The target is the YjbR protein from Nocardiaceae.

Target sequence: MAKYKEVLEYGTKQYADVFSLLAANGFQASFTQTGGMCAAIELCIDEERFALITEDDGPLEWERFEHHGWAVGVYNKADTSDAVILETVPDASPTALVTLLVSVRTLLAQTQSG

Starting antibody Fv, each chain numbered sequentially: VH: QVQLQESGPGLVKPSETLSLTCTVSGFTGKVPVIHWVRQAPGKGLEWLGVIMPLSYVVYNTPFTSRLTISVDTSKNQFSLKLSSVTAADTAVYYCARTIRGRLSHWGQGTLVTVSS VL: EIVLTQSPDFQSVTPKEKVTITCRASQSVRKHLHWYQQKPDQSPKLLIKHATTLESGIPSRFSGSGSGTDFTLTINSLEAEDAATYYCQQYREPPVTFGQGTKLEIK

Predicted starting complex, target first:
């Protein structure tokens, strides 16, 4: 029987191409689940915020080949009930995800850090 | 098109083991994530558990001592075994496939009656 | 365990009325909540995903709202075919739980 950690490692392997691309673009990411075994890729944004990468219409597919689109939701660590930014794209390619993440970073920078 | 079909005996005696199979078709390559849900006559839906990749199973707490969920990946056949059954286990049993956190494909259900 | 409490348990309604059904969670489930419709002798059918998103093929008279602990399913201008039992379901954490159901009957 698989352990919880091994199942998360399975998910990580399923998205290995995505993790490689994210790392190459300076993102710190990990595979996780957000409850009920609803998969996501978590990104560090800053001390107060994080992002979840999922399917465009729900939790990430556990099987890479069934994946069909991206959503990026940015959350405040203090209150994670709703995303403060939510962007989606129906394109399943890893490069579409990176483009989406650059757009999200631009939106976050416009909210002024000072 | 993904299709799910539950099968098993319609009648089980008290204290014995209820054994069901869910056959999944129209799905290629990978082992799907399958939930088991039951519904006693006239009652609501009760979640029994889910089998994840690598046969990782999460059971509903009341069933952890009596319930076994497993898969034969070579046949895409999912099994549910519930031991020491009583009349309270009489229900329609469903298997359902998760797509992105939702139970989007359900079998038609199979009634299991626990009676002497 | 997260308990989902639906209201009302059942309701007799007239066609073309607006109907609201509520689901309250014992702790926050964020938007990890689905709504299902079950007609007699049928399997449940997904209506609303992630609290607010209409499933493909579901009539636009159905809508969902809410997040956290309080959720609403609305049927705008009820049709006779909407007579069924409706369930909310959370998937925020195991065990997956369902509300006790709301039965709608047409008068």
């Amino acid at each position: 029987m698989a352990k919880y950690k091994e199942v998360l490692e399975y998910g990580t392997k399923q998205y290995a191409d995505v993790f490689s691309l994210l790392a190459a673009n300076g993102f710190q990411a990990s595979f996780t689940q957000t409850g009920g075994m609803c998969a996501a890729i978590e990104l560090c944004i800053d001390e107060e915020r994080f992002a979840l990468i999922t399917e465009d219409d729900g939790p990430l597919e556990w099987e890479r080949f069934e994946h069909h689109g991206w959503a990026v939701g940015v959350y405040n660590k203090a209150d994670t009930s709703d995303a403060v930014i939510l962007e989606t794209v129906p394109d399943a390619s890893p490069t579409a995800l990176v483009t989406l993440l650059v757009s999200v970073r631009t939106l976050l920078a416009q909210t002024q850090s000072g | 098109q993904v299709q799910l079909q539950e099968s098993g005996p319609g009648l089980v005696k008290p204290s014995e083991t209820l054994s069901l199979t869910c056959t999944v078709s129209g799905f290629t390559g990978k082992v799907p994530v399958i939930h088991w849900v039951r519904q006693a006559p006239g009652k609501g839906l009760e979640w029994l558990g889910v089998i994840m990749p690598l046969s990782y199973v999460v059971y509903n707490t009341p069933f952890t001592s009596r319930l076994t969920i497993s898969v034969d990946t070579s046949k895409n056949q999912f099994s549910l075994k519930l031991s020491s059954v009583t009349a309270a286990d009489t229900a329609v049993y469903y298997c359902a496939r998760t797509i992105r956190g939702r139970l989007s494909h359900w079998g038609q259900g199979t009634l299991v009656t626990v009676s002497s | 365990e997260i308990v989902l409490t639906q209201s009302p348990d059942f309701q007799s309604v007239t066609p073309k009325e607006k109907v609201t059904i509520t689901c309250r969670a014992s702790q926050s489930v964020r938007k990890h909540l689905h709504w299902y419709q079950q007609k007699p002798d049928q399997s449940p059918k997904l209506l609303i995903k992630h609290a607010t998103t209409l499933e493909s093929g579901i009539p636009s008279r159905f809508s969902g709202s809410g997040s956290g602990t309080d959720f609403t399913l609305t049927i705008n201008s009820l049709e006779a075919e909407d007579a069924a039992t409706y369930y909310c379901q959370q998937y925020r954490e195991p065990p997956v739980t369902f509300g006790q159901g709301t039965k709608l009957e047409i008068k």

All structures and outcomes described here are computed predictions, not experimental measurements.

## Mutant 1: heavy-chain Y56->P

Proline replaces a CDR-H2 tyrosine whose contacts are unknown, since the starting design cannot be placed reliably on the target. The substitution seems to diminish predicted affinity. The mutant is also unplaced, so contacts offer no explanation.

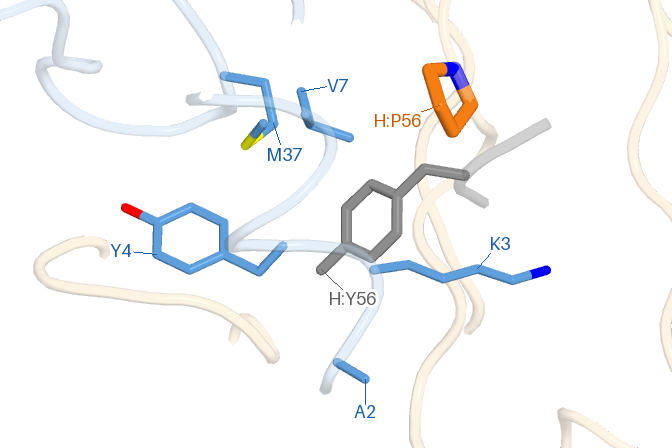
Heavy-chain Y56->P, with the old side chain gray, the new one orange, and target residues, including K3, Y4 and V7, blue. Here and below, any dashes link polar atoms that lie close in one sampled model; the text follows the consensus of the predictions, so the two can differ.

## Mutant 2: heavy-chain R102->P

This CDR-H3 arginine likewise has no assignable contacts. Binding-wise, the R102->P variant is predicted to be impaired. Its position remains uncertain, though proline may restrict the loop unfavorably.

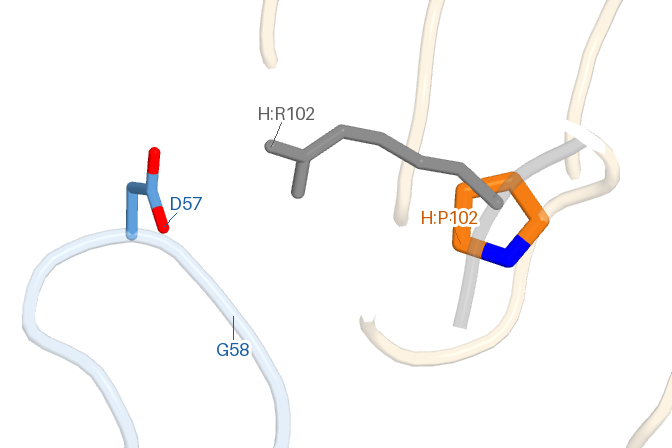
Heavy-chain R102->P beside target D57 and G58.

## Mutant 3: light-chain R30->N

A short, neutral amide replaces a CDR-L1 arginine with unknown partners. Modelled against the target, the variant gains affinity and becomes the parent sequence. The Fv now has a defined pose, with N30 hydrogen-bonding to the backbone of target T80 and resting against S81. Asparagine probably fits this loop better than the long arginine.

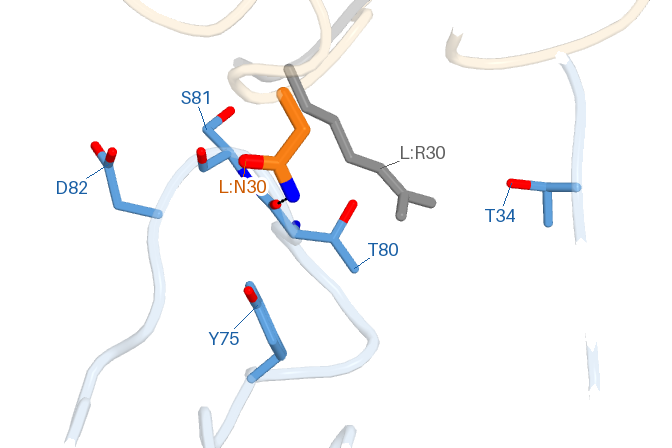
Light-chain R30->N near target T80, S81 and D82.

## Mutant 4: heavy-chain R102->Y

In the parent sequence, R102 forms a salt bridge with target D57 and hydrogen-bonds to its backbone. The tyrosine variant, modelled in complex, is seemingly a much weaker binder. No reliable pose remains, plausibly because tyrosine cannot supply the charge that pairs with the aspartate.

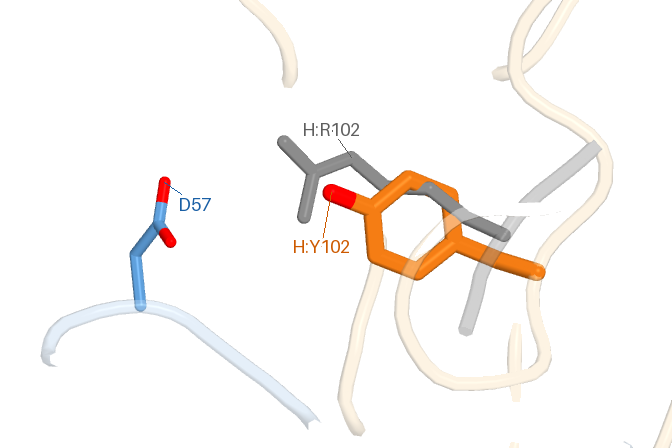
Heavy-chain R102->Y, overlaid on the parent pose beside target D57.

## Mutant 5: heavy-chain Y56->N

Y56 lies against target K3, Y4 and V7. Y56->N seems to enhance predicted affinity and is carried forward. N56 touches only V7, while light-chain S28 gains a hydrogen bond to target D82. The benefit may therefore come from a small adjustment across the interface.

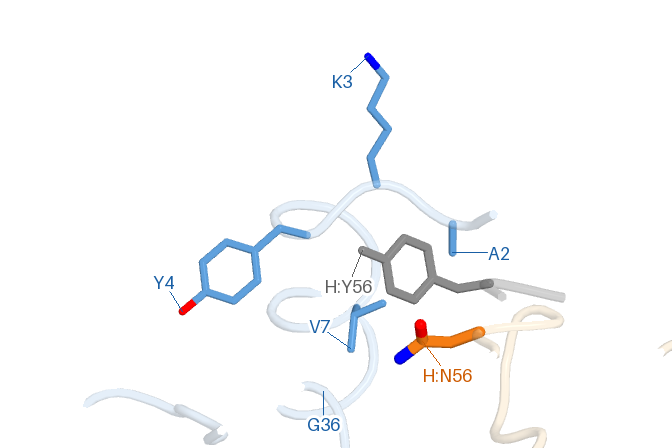
Heavy-chain Y56->N near target K3, Y4 and V7.

## Mutant 6: light-chain H32->K and V96->W

H32 in CDR-L1 grazes target G58, and V96 in CDR-L3 contacts target M37. Predicted binding is severely impaired. K32 brushes target T34 and W96 still meets M37, but the Fv shifts. It loses the heavy-chain R100 salt bridge to target E61 and the light-chain S28 and Y91 contacts with target D82 and M37. Either substitution could be responsible.

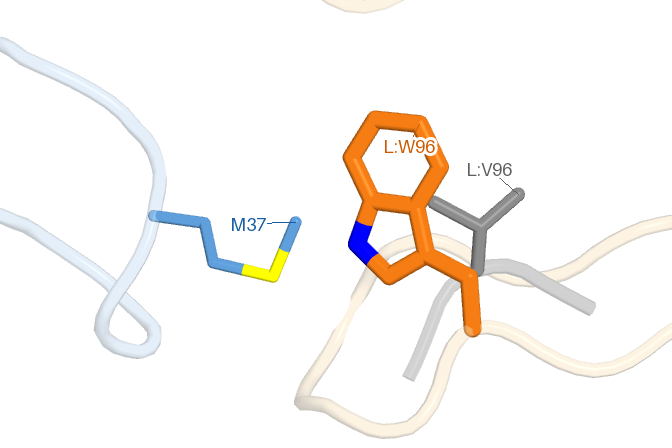
Light-chain V96->W beside target M37.

## Mutant 7: heavy-chain N56->Y and light-chain H32->K

N56 contacts target V7, and H32 just reaches target G58. The computed result is a large loss in affinity. Y56 meets target Y4 and V7, while K32 skims T34, G35 and C38. Light-chain R92 gains a backbone hydrogen bond with target G36, but light-chain S28, H50 and Y91 lose contacts. Both K32 mutants fare badly, which suggests lysine is poorly accommodated.

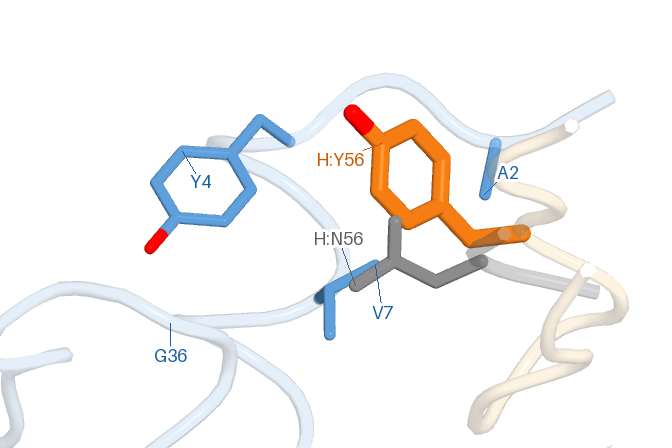
Heavy-chain N56->Y near target Y4 and V7.

## Mutant 8: light-chain Y91->N and P94->V

Within CDR-L3, Y91 contacts target M37 and P59, and P94 contacts target G35 and M37. The modelled variant is seemingly a far weaker binder. It has no dependable pose, and this mutant alone cannot separate the two effects.

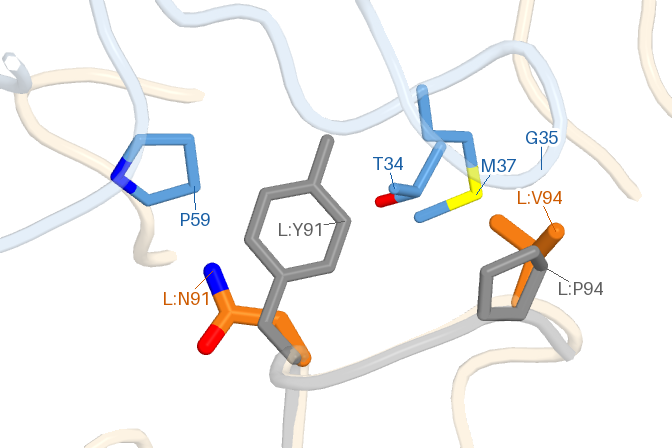
Light-chain Y91->N and P94->V, overlaid on the parent pose near target G35, M37 and P59.

## Mutant 9: light-chain Y91->I

Here only the tyrosine against target M37 and P59 changes. Y91->I seems to diminish predicted affinity sharply. The complex becomes uncertain, suggesting that a branched aliphatic side chain cannot replace the broad ring.

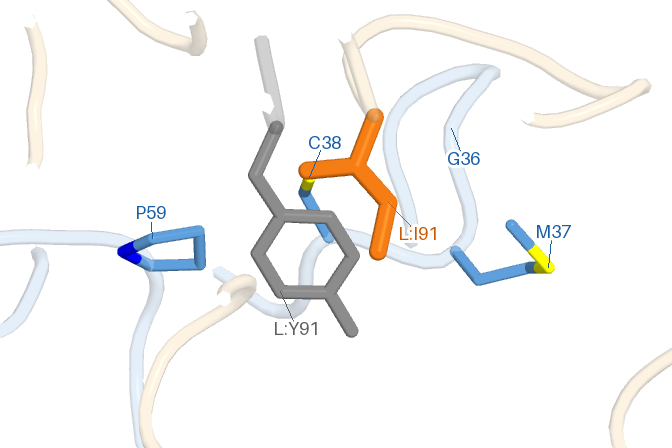
Light-chain Y91->I near target M37, C38 and P59.

## Mutant 10: heavy-chain N56->Y and light-chain P94->V

N56 touches target V7, while P94 rests on target G35 and M37. Binding-wise, the variant is predicted to be improved, and it becomes the parent sequence.

In a shifted pose, Y56 covers target K3, Y4, V7 and M37, and V94 meets G36. Heavy-chain R100 trades its salt bridge with target E61 for a backbone hydrogen bond. Light-chain N30 and R92 gain contacts with target S81 and T34, while light-chain S28 and H50 lose theirs with D82 and D57. Only V94 distinguishes this sequence from the lower-ranked mutant 3, so valine appears helpful alongside Y56, perhaps by relaxing CDR-L3.

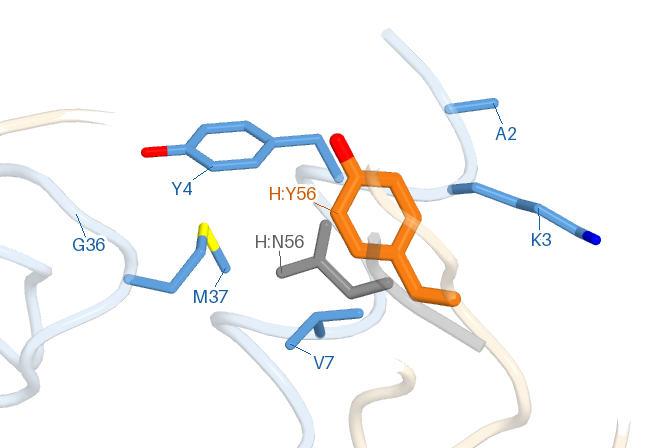
Heavy-chain N56->Y among target K3, Y4, V7 and M37.

## Mutant 11: heavy-chain L54->W

L54 in CDR-H2 sits against E6 and Y10 of a target helix. For the tryptophan variant, the prediction is a large loss in affinity. No clear pose emerges, and the indole may be too bulky here.

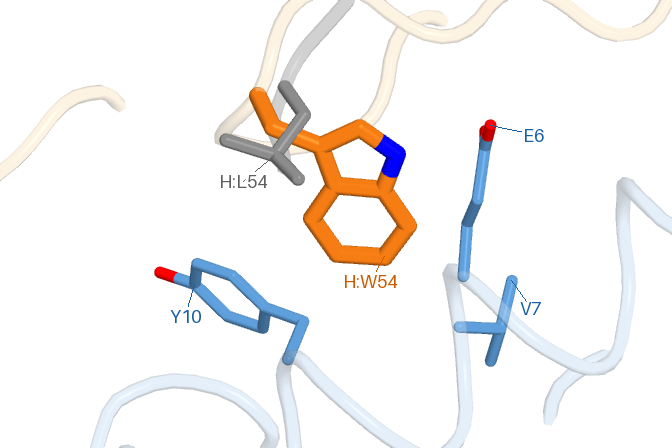
Heavy-chain L54->W beside target E6, V7 and Y10.

## Mutant 12: heavy-chain L54->V and R100->I

L54 contacts target E6 and Y10. R100 in CDR-H3 lies along target E55, G58 and H68, forms a salt bridge with D57 and hydrogen-bonds to E61. Modelled with the target, the variant appears to bind much more weakly. It cannot be placed reliably. Charge loss is a plausible cause, but neither substitution is tested alone.

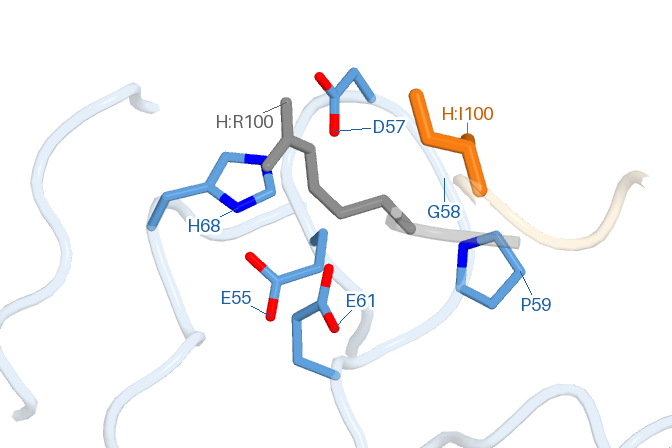
Heavy-chain R100->I among target E55, D57, E61 and H68.

## Mutant 13: light-chain Y91->A

In the current parent sequence, Y91 contacts target C38. Y91->A seems to reduce predicted affinity greatly. As with asparagine and isoleucine, the pose becomes uncertain, consistent with a need for the aromatic ring.

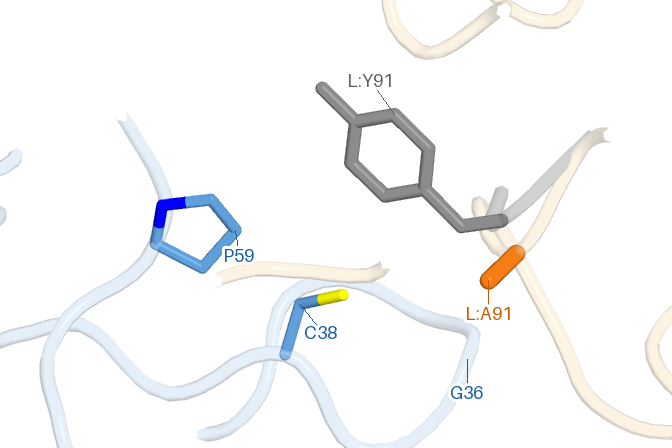
Light-chain Y91->A, overlaid on the parent pose near target G36, C38 and P59.

## Mutant 14: light-chain R92->E

R92 in CDR-L3 hydrogen-bonds to the target backbone at T34 and, through its own backbone, at G36. Computed binding is strongly impaired. E92 keeps only the G36 bond. Glutamate cannot donate hydrogen bonds as arginine does, and the acidic target may repel it.

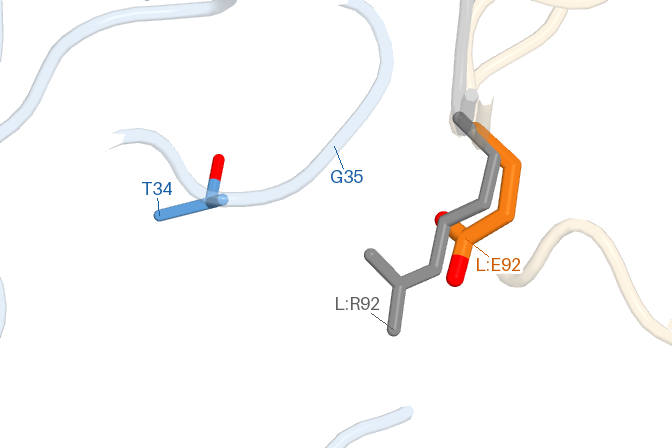
Light-chain R92->E beside target T34 and G35.

## Mutant 15: light-chain V96->W

V96 now has no consistent target contact. The modelled variant shows a gain in affinity and is retained. W96 hydrogen-bonds to the backbone of target G36, and heavy-chain K30 gains contact with target F65. The indole probably spans a gap that valine cannot. Mutant 6 also carries W96, so its loss may reflect K32 or its different parent sequence.

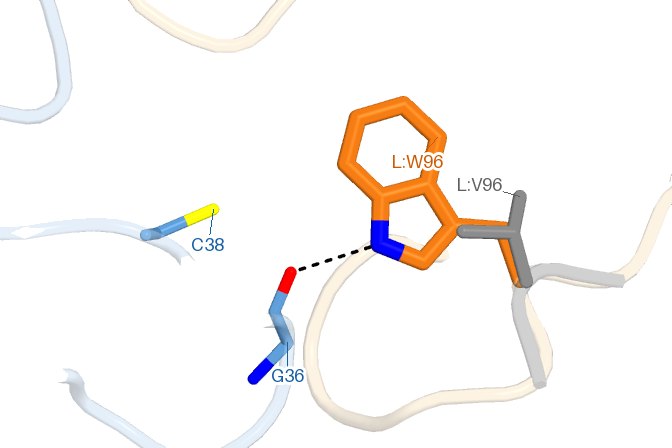
Light-chain V96->W beside target G36 and C38.

## Overall design and target preferences

Mutant 15 is the best design, with predicted binding far better than the start. It carries light-chain R30->N, P94->V and V96->W, with the original heavy chain.

Final sequence: VH: QVQLQESGPGLVKPSETLSLTCTVSGFTGKVPVIHWVRQAPGKGLEWLGVIMPLSYVVYNTPFTSRLTISVDTSKNQFSLKLSSVTAADTAVYYCARTIRGRLSHWGQGTLVTVSS VL: EIVLTQSPDFQSVTPKEKVTITCRASQSVNKHLHWYQQKPDQSPKLLIKHATTLESGIPSRFSGSGSGTDFTLTINSLEAEDAATYYCQQYREVPWTFGQGTKLEIK

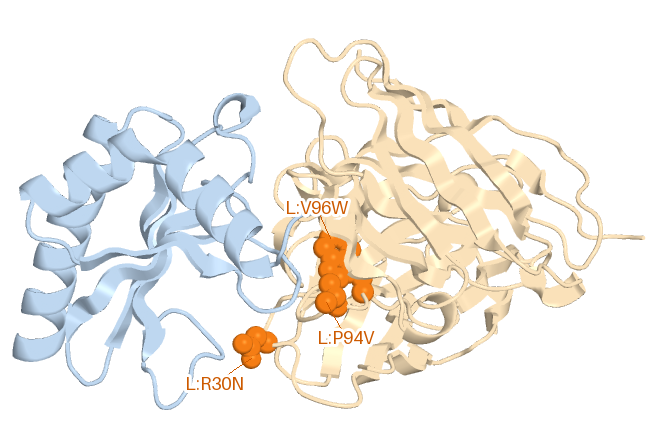
The final complex, with the target pale blue, the binder pale orange and side chains differing from the start as orange spheres.

The predictions favor positive charge facing the target's acidic surface. Heavy-chain R100 and R102 and light-chain K49 pair with target D57, and heavy-chain R97 with E66. Against the target's N-terminal helix, they favor a medium-sized leucine at heavy-chain 54 and, alongside light-chain V94, tyrosine at heavy-chain 56. Heavy-chain F27, K30, M52 and P53 add packing but are not varied.

Along the target's T34 to C38 loop, the preferred light chain offers aromatic Y91, compact V94 and the hydrogen-bond donors R92 and W96. A small polar residue suits light-chain 30, near target S81.

The predictions disfavor replacing heavy-chain R102 or light-chain Y91, reversing the charge at light-chain 92, and placing tryptophan at heavy-chain 54 or proline at heavy-chain 56. Light-chain K32 and loss of heavy-chain R100 also look unfavorable, although that evidence comes only from paired substitutions.